Our target is a cytochrome c from Bacteroidota, possibly a single domain of the protein: MARGKEVYEMNCVVCHLGQGEGLEGVNPPLAGSDYLMKNPEKAARAIKFGQRGEIVVNGVTYNSYMAELGLYDDEIADVMNYIMNSWGNKADTLITEEWVAGIEKE

Our starting design is a 74-residue minibinder: HPLTKAEKAEKRRLKRIELFQKIKPLVDATIGLTLYVIKLGGNSPKVKFLKKVIVFLQNIVQEKLVEINALANQ

In silico complex, binder last:
Amino acid sequence: MARGKEVYEMNCVVCHLGQGEGLEGVNPPLAGSDYLMKNPEKAARAIKFGQRGEIVVNGVTYNSYMAELGLYDDEIADVMNYIMNSWGNKADTLITEEWVAGIEKE
Amino acid sequence: HPLTKAEKAEKRRLKRIELFQKIKPLVDATIGLTLYVIKLGGNSPKVKFLKKVIVFLQNIVQEKLVEINALANQ
């Protein structure tokens, strides 16, 4: 959580903001995100390899650009655990570095 | 004696923090503009234009973050 929060504040907050609220029509929310909570593999892949193309979050279509930032697998796991357990989000499972390491580009 | 995995991770973390401070004014300005647009609300031409400016700034920040993360890995 503490390491994940630090990763989030330096790498993610510029787009998704401090409460994970995003900007409607530009950057999807992470707080209360059906996409994130139902598809942790897709979310982790987006962080690991970047995201282009359309996704639908809480019924809203987003087609913005998210760069491949060059985070290590342990940092991706840490930030995933932070976002999936912050702002009212609650995950049943812990994201591990090994699980992130197994995620491949599409 | 070689650094442990934990010592390497801490060195990388501190270097990233140092480099991030150089772009922090741009990050803060981008967030500030975003919060302003959220407060305005709606879909006026002004709001739509400001959202495009925000995307431009966000892309610059992302390019800088890619560079920072790459340098911290050295």

Every structure and every binding outcome here comes from computation, and none has been measured.

Let's get our bearings at the site. The binder lays two helices against the target. Its first helix brings K5, R12, R13 and R16 to an acidic stretch, where they form salt bridges with the target's E97, E75 and E6. Further along, the binder's I17 and F20 rest on the target's M10, and its V27, T30, I31, T34 and I38 cover a nonpolar strip made of the target's V13, V14, L17 and L23.

The second helix runs back across the target's L23, C15, V14 and N11 to the loop that spans Y65 to Y72. It mixes nonpolar contacts with hydrogen bonds, several of them to the target's backbone, and ends in a short tail beside the target's Y72.

In each round we make one substitution in the current lead, the best design so far, and compare the two.

## Round 1: position 74

We begin with Q to N at position 74, and according to the structural model, this increases binding to the target. This is the last residue of the binder's tail. Q74 makes no lasting contact with the target, and N74, shorter by one methylene group, only grazes the target's Y72. So small a change in contacts does not really explain the gain. We carry N74 forward.

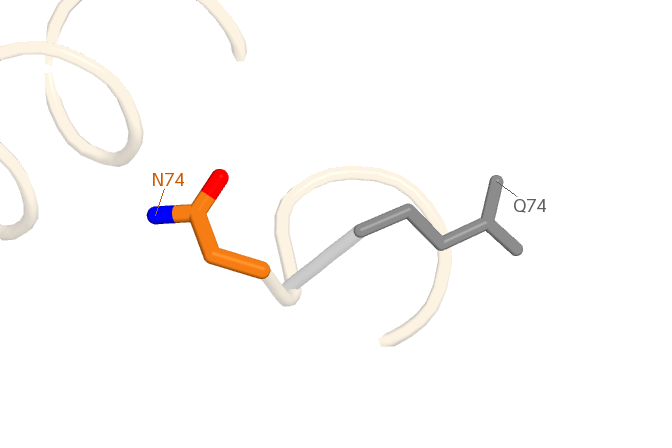
Q to N at position 74, with no target residue near enough to draw; in these close-ups the old side chain is gray, the new one orange and target residues blue. Dashes in these pictures mark polar contacts in a single prediction; some don't hold up in repeat predictions, and the text doesn't count them.

## Round 2: position 35

Next is L to F at position 35, and relative to the current lead, predicted binding is essentially unchanged. On the first helix, L35 just brushes the target's L17 and E21, while F35 settles against L17. An aromatic ring is a reasonable partner for a leucine, but this position seems too peripheral for the firmer contact to count. We keep L35.

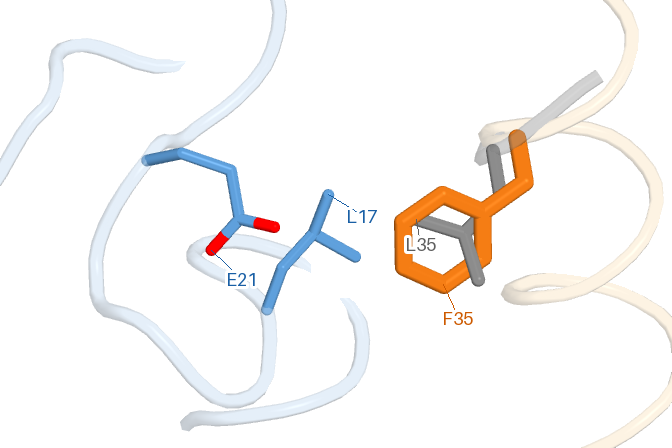
L to F at position 35, beside the target's L17 and E21.

## Round 3: position 58

Carrying Q to V at position 58, the design is predicted to bind much as the current lead does. Q58, on the second helix, lies against the target's C15 and hydrogen-bonds to its N27. Valine keeps the C15 contact but has no polar group to offer N27. Meanwhile, the backbone of the binder's N74 gains a hydrogen bond to the target's Y72. Either the N27 bond is worth little, or its loss is offset. Q58 stays.

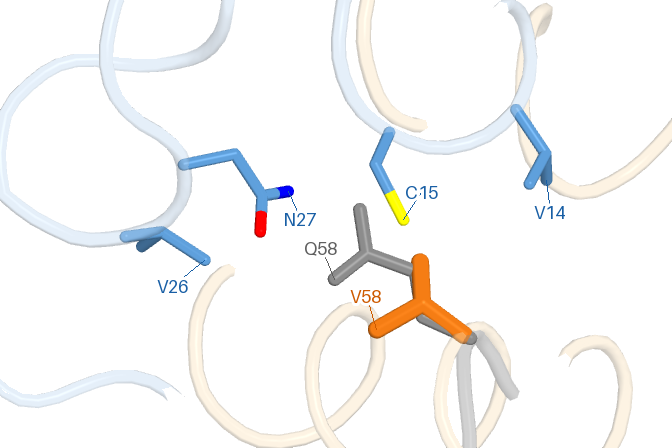
Q to V at position 58, with the target's V14, C15, V26 and N27.

## Round 4: position 62

The binder with Q to F at position 62 is predicted to underperform the current lead by a wide margin. Q62 reaches from the second helix to hydrogen-bond with the backbone of the target's Y65 and A67. Phenylalanine touches more of the target, namely C15, M66, A67 and L69, and the binder's L65 also comes against that L69. But the ring cannot replace the amide's hydrogen bonds. The likely lesson is that exposed backbone needs a polar partner, and extra nonpolar contact is poor compensation. We keep Q62.

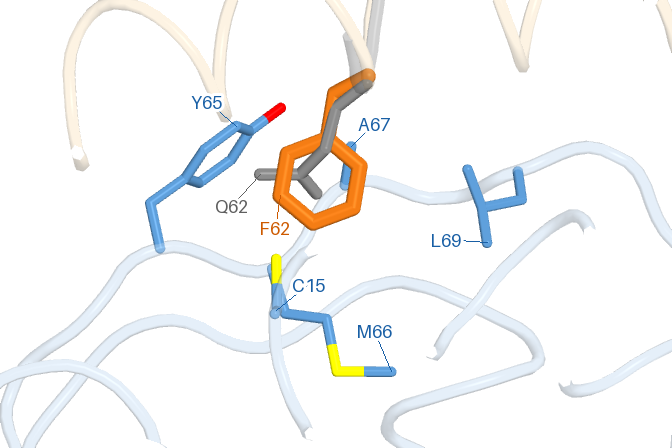
Q to F at position 62, among the target's C15, Y65, M66, A67 and L69.

## Round 5: position 31

After I to M at position 31, the modelled interface is plausibly less stable. Both side chains sit on the target's V13, V14 and L17, so the local contacts don't tell them apart. Perhaps the branched, stiffer isoleucine fits this strip better than the flexible methionine. There is also a distant change: the binder's R12, which in the current lead hydrogen-bonds to the backbone of the target's G70, loses that bond and its close fit against the target's E75. I31 stays.

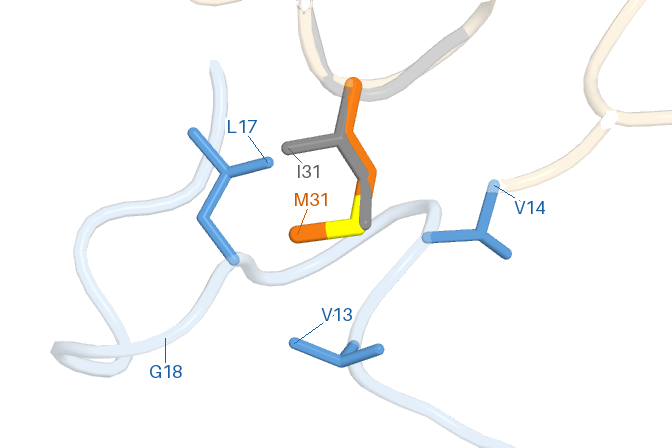
I to M at position 31, over the target's V13, V14, L17 and G18.

## Round 6: position 65

Now take L to K at position 65, which seems to hurt predicted binding badly. L65, on the second helix, rests against the target's N11. Lysine keeps that contact and adds hydrogen bonds to the backbone of the target's M10 and N11. Nearby contacts shuffle: the binder's N73 trades its hydrogen bond to the target's Y72 for one to G70, and its R12 lets go of G70. A reasonable inference is that this spot prefers a nonpolar side chain, and that the new bonds cannot repay the cost of taking a charge out of water. We keep L65.

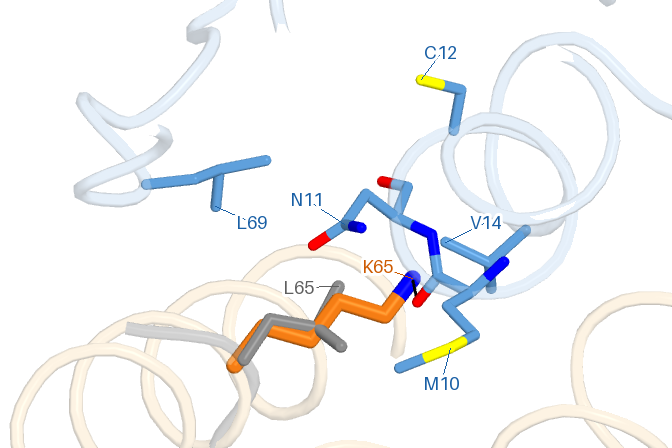
L to K at position 65, with the target's M10, N11, C12, V14 and L69.

## Round 7: position 17

According to the structural model, K in place of I at position 17 leaves binding about where it was. I17, on the first helix, leans on the target's M10, and lysine does the same, presumably through the hydrocarbon part of its side chain. The binder's neighbouring R16 slips off M10 with no evident net cost. We stay with I17.

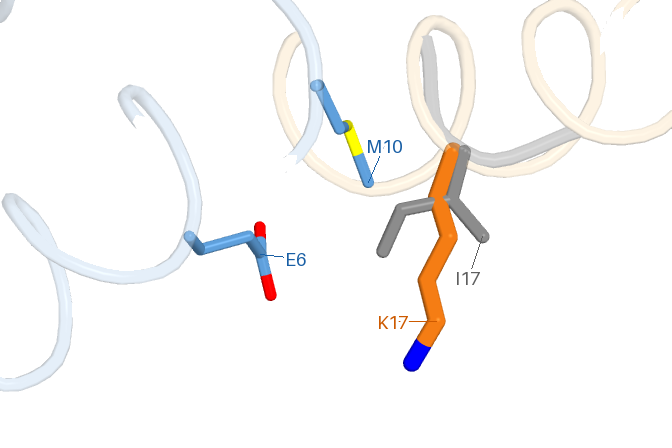
I to K at position 17, near the target's E6 and M10.

## Round 8: position 17

At the same spot we try I to Y at position 17, and predicted binding stays level with the current lead. Tyrosine also lies against the target's M10. A branched, a charged and an aromatic side chain have now done this job about equally well, which suggests that it takes some hydrocarbon surface but no particular shape. I17 remains.

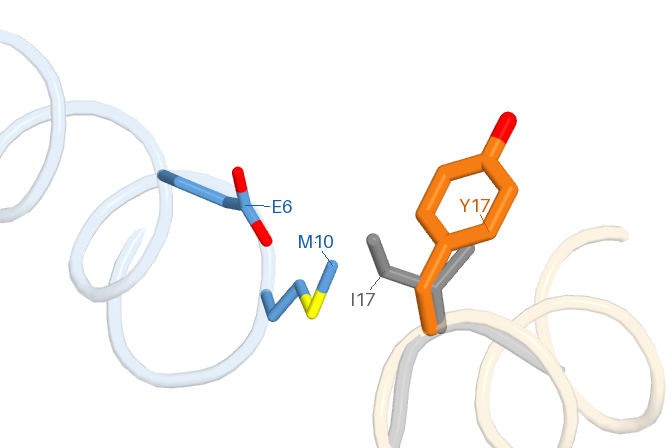
I to Y at position 17, near the target's E6 and M10.

## Round 9: position 73

Carrying N to R at position 73, the design is predicted to be a stronger binder than the current lead. In the tail, N73 lies against the target's Y72 and hydrogen-bonds to it. Arginine only skims that tyrosine, but the backbone of the binder's N74 now takes up a hydrogen bond to it. The tail may simply sit better this way, although the same backbone bond appeared in round 3 with no net gain. R73 joins N74 in the lead.

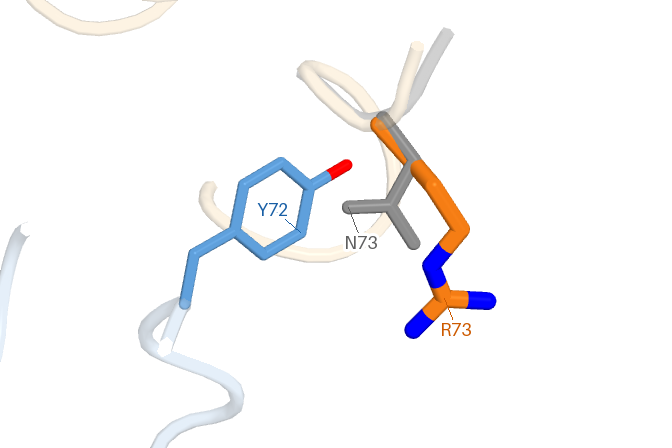
N to R at position 73, beside the target's Y72.

## Round 10: position 72

The binder with A to T at position 72 falls far short of the current lead in predicted binding. Neither residue, at the end of the second helix, holds any sustained contact with the target, so the effect is presumably indirect. Threonine branches close to the backbone and suits a helix less well than alanine, which could shift the tail. In the model, the binder's R73 moves onto the target's Y72 and bonds to the backbone of G70, while its R12 loses that G70 bond and its snug contact with E75. We keep A72.

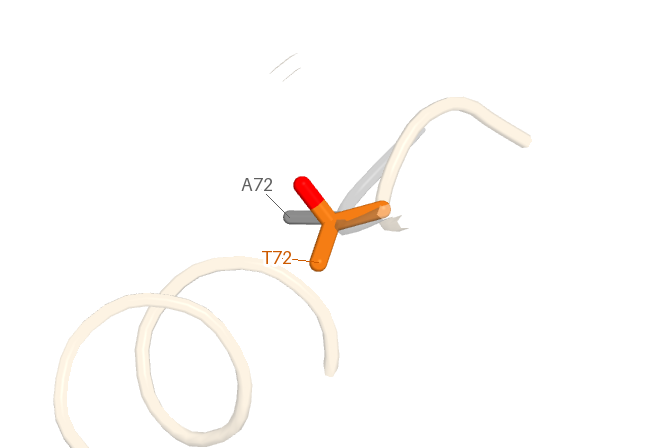
A to T at position 72, with no target residue near enough to draw.

## Round 11: position 16

With R to K at position 16, the predicted interface is plausibly less stable. R16, on the first helix, forms a salt bridge with the target's E75 and lies against its M10. Lysine keeps the salt bridge but leaves M10. As in round 10, the binder's R73 takes over the target's G70 from R12, and this time the binder's N74 also loses its bond to the target's Y72. Preserving the charge is apparently not enough here. R16 stays for this round.

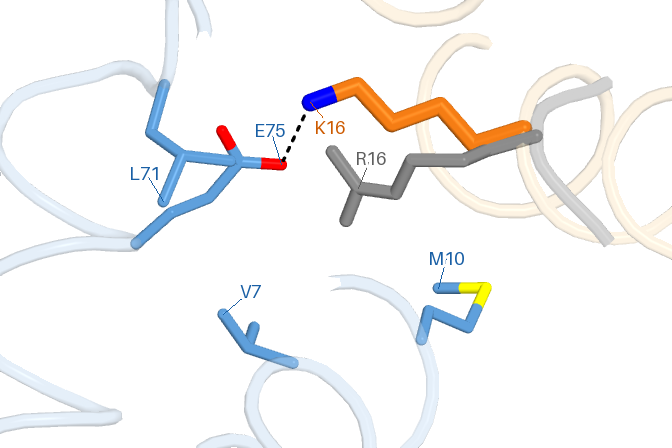
R to K at position 16, with the target's V7, M10, L71 and E75.

## Round 12: position 73

Then comes R to H at position 73, which seems to matter little for predicted binding. Like arginine, histidine makes only glancing contact with the target's Y72. Since histidine is mostly neutral, the gain in round 9 probably did not depend on a positive charge. We keep R73.

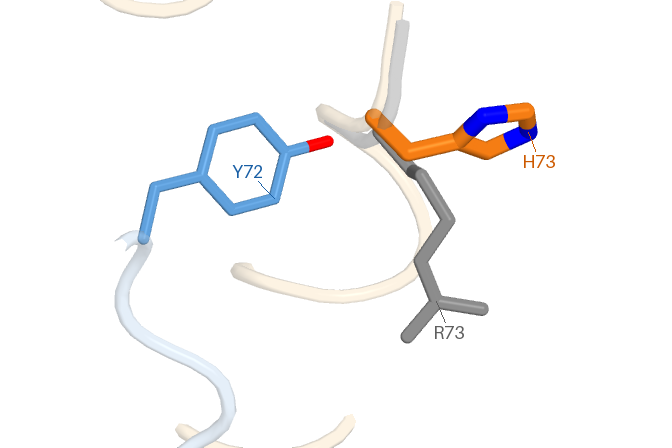
R to H at position 73, beside the target's Y72.

## Round 13: position 13

According to the structural model, R to N at position 13 sharply decreases binding. R13 stretches from the first helix to lie along the target's E6 and form a salt bridge with it. The short, neutral asparagine manages only a hydrogen bond. The binder's R12 also loses its G70 bond and ends up near the target's R3, a like charge, and the tail's backbone bond to the target's Y72 goes too. Arginine's reach and charge probably both help hold this part of the helix in place. R13 stays.

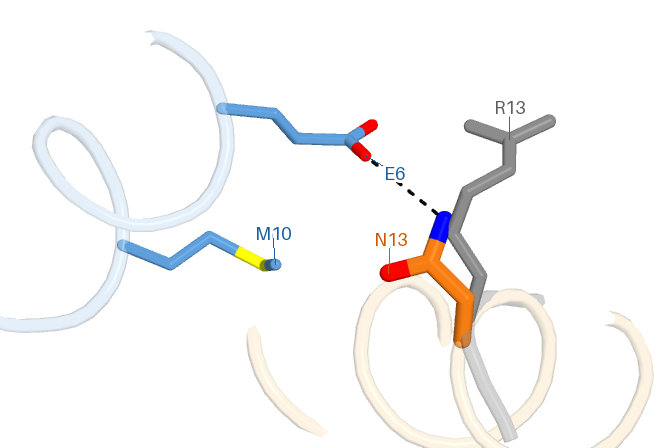
R to N at position 13, with the target's E6 and M10.

## Round 14: position 66

For V to Y at position 66, predicted binding deteriorates relative to the current lead. V66, on the second helix, touches the target's L69, and the larger tyrosine spreads onto G70 as well. One helical turn away, however, the binder's Q62 loses its hydrogen bond to the backbone of the target's Y65. The extra bulk may be disturbing the polar contacts that looked so valuable in round 4. We keep V66.

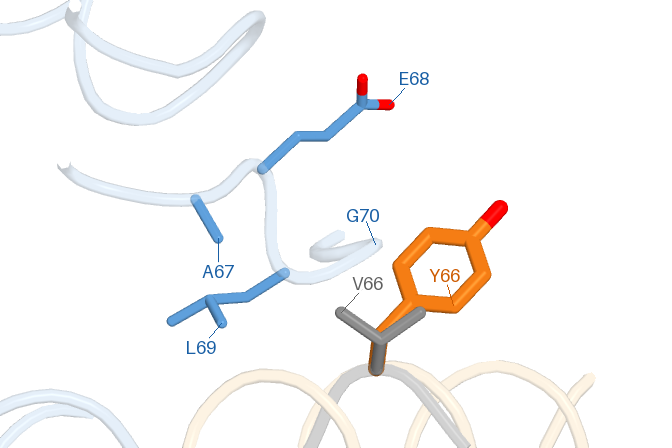
V to Y at position 66, against the target's A67, E68, L69 and G70.

## Round 15: position 12

Carrying R to F at position 12, the design is expected to be a far weaker binder than the current lead. Consider how much R12 does from the first helix. It forms a salt bridge with the target's E75, lies against E75 and Y72, and hydrogen-bonds to the backbone of G70. Phenylalanine keeps no stable hold on any of them, and the binder's N74 loses its bond to Y72 too. A nonpolar ring has little to offer a carboxylate or a backbone carbonyl, which likely accounts for the drop. R12 stays.

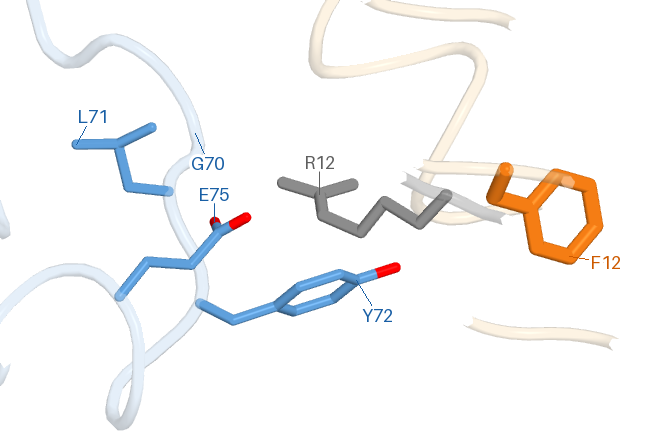
R to F at position 12, facing the target's G70, L71, Y72 and E75.

## Round 16: position 65

The binder with L to T at position 65 is predicted to underperform the current lead. Threonine keeps leucine's contact with the target's N11 and adds one with L69. Elsewhere, the binder's R12 gains a salt bridge to the target's D74 but gives up its G70 bond and its close fit on E75, and the tail loses its backbone bond to Y72. The penalty is milder than with lysine, and both results fit a preference for a sizeable nonpolar side chain. We keep L65.

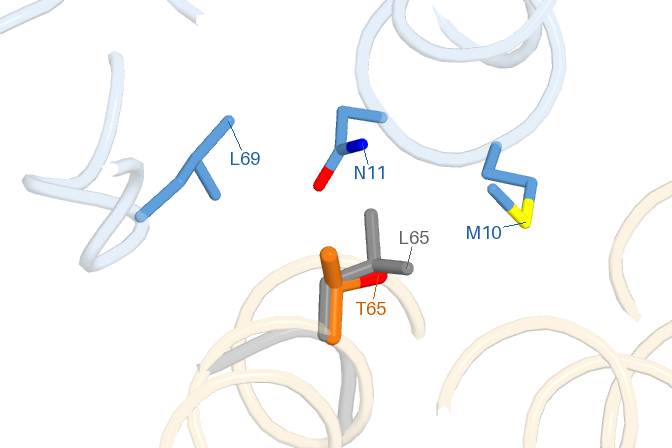
L to T at position 65, with the target's M10, N11 and L69.

## Round 17: position 12

After R to I at position 12, the interface is plausibly less stable in the model. Isoleucine only grazes the target's Y72. Arginine's salt bridge to E75 and hydrogen bond to G70 are gone, as is the bond from the binder's N74 to Y72. The drop is smaller than with phenylalanine, but both point to a need for arginine's long, charged side chain. R12 remains.

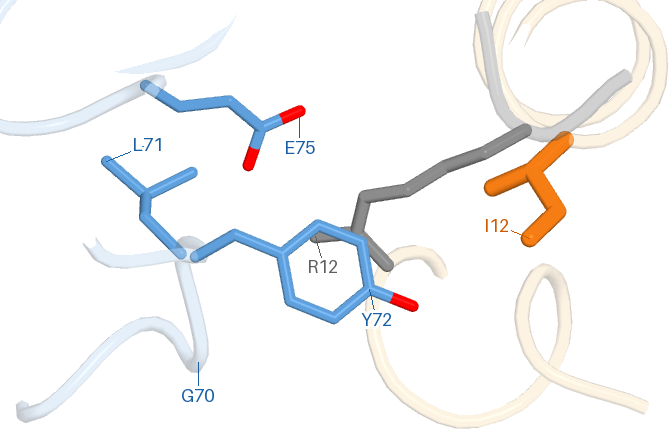
R to I at position 12, facing the target's G70, L71, Y72 and E75.

## Round 18: position 16

Now R to Q at position 16, which seems to help predicted binding. Glutamine gives up arginine's salt bridge to the target's E75, but it hydrogen-bonds to both E75 and the target's R3 while staying against M10. The binder's R13 also comes to rest against R3. An amide can both donate and accept hydrogen bonds, so it can serve an acidic and a basic neighbour at once, as neither arginine nor lysine can. That may be why it does best of the three. We carry Q16 forward.

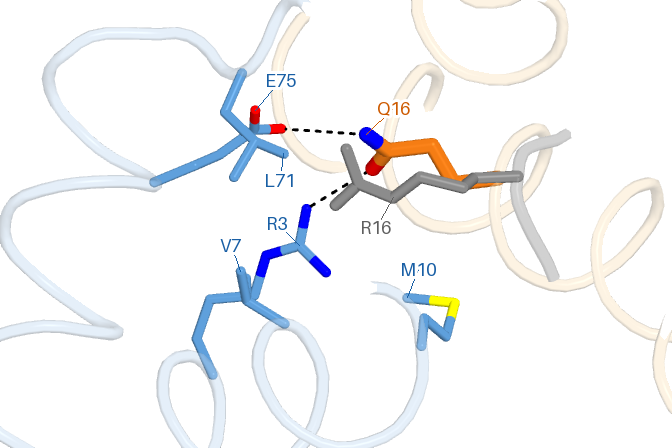
R to Q at position 16, with the target's R3, V7, M10, L71 and E75.

## What this target wants

That gives us the best design of the run: HPLTKAEKAEKRRLKQIELFQKIKPLVDATIGLTLYVIKLGGNSPKVKFLKKVIVFLQNIVQEKLVEINALARN

It carries Q16, R73 and N74. Its interface is modelled with confidence, and it is predicted to bind far better than the starting design.

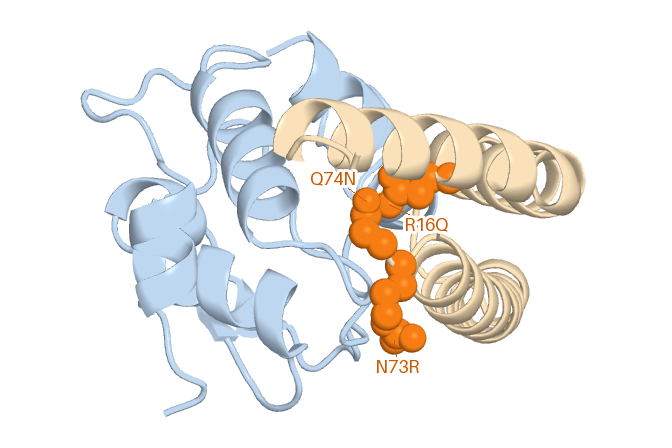
The whole final complex, with the target in pale blue, the binder in pale orange and the side chains that differ from the start as orange spheres.

At the acidic stretch, the predictions favor arginine at binder positions 12 and 13, reaching the target's E75 and E6, and a neutral amide at 16, between the target's R3 and E75. Watch the hydrogen bond from the binder's R12 to the target's G70 in particular: every variant that lost it was predicted to bind worse, even when the substitution lay far away.

On the second helix, they favor glutamine at 62 to pair with the target's backbone, leucine at 65, a compact valine at 66 and alanine at 72. Over the target's nonpolar strip, they prefer isoleucine to methionine at binder position 31. The other binder residues on that strip, such as V27, T34 and I54, were never varied, so their importance is untested.

Binder positions 17, 35 and 58 tolerate the alternatives tried. In the tail, the predictions favor arginine or histidine at 73 and asparagine at 74, though the contacts only partly explain why.

What they warn against is a nonpolar side chain at binder position 12 or 62, a short neutral one at 13, lysine at 16, a charged or small polar one at 65, bulk at 66 and threonine at 72. Touching more of this target is no guarantee of better predicted binding, especially when it costs a hydrogen bond to the backbone of the target's loop from Y65 to G70.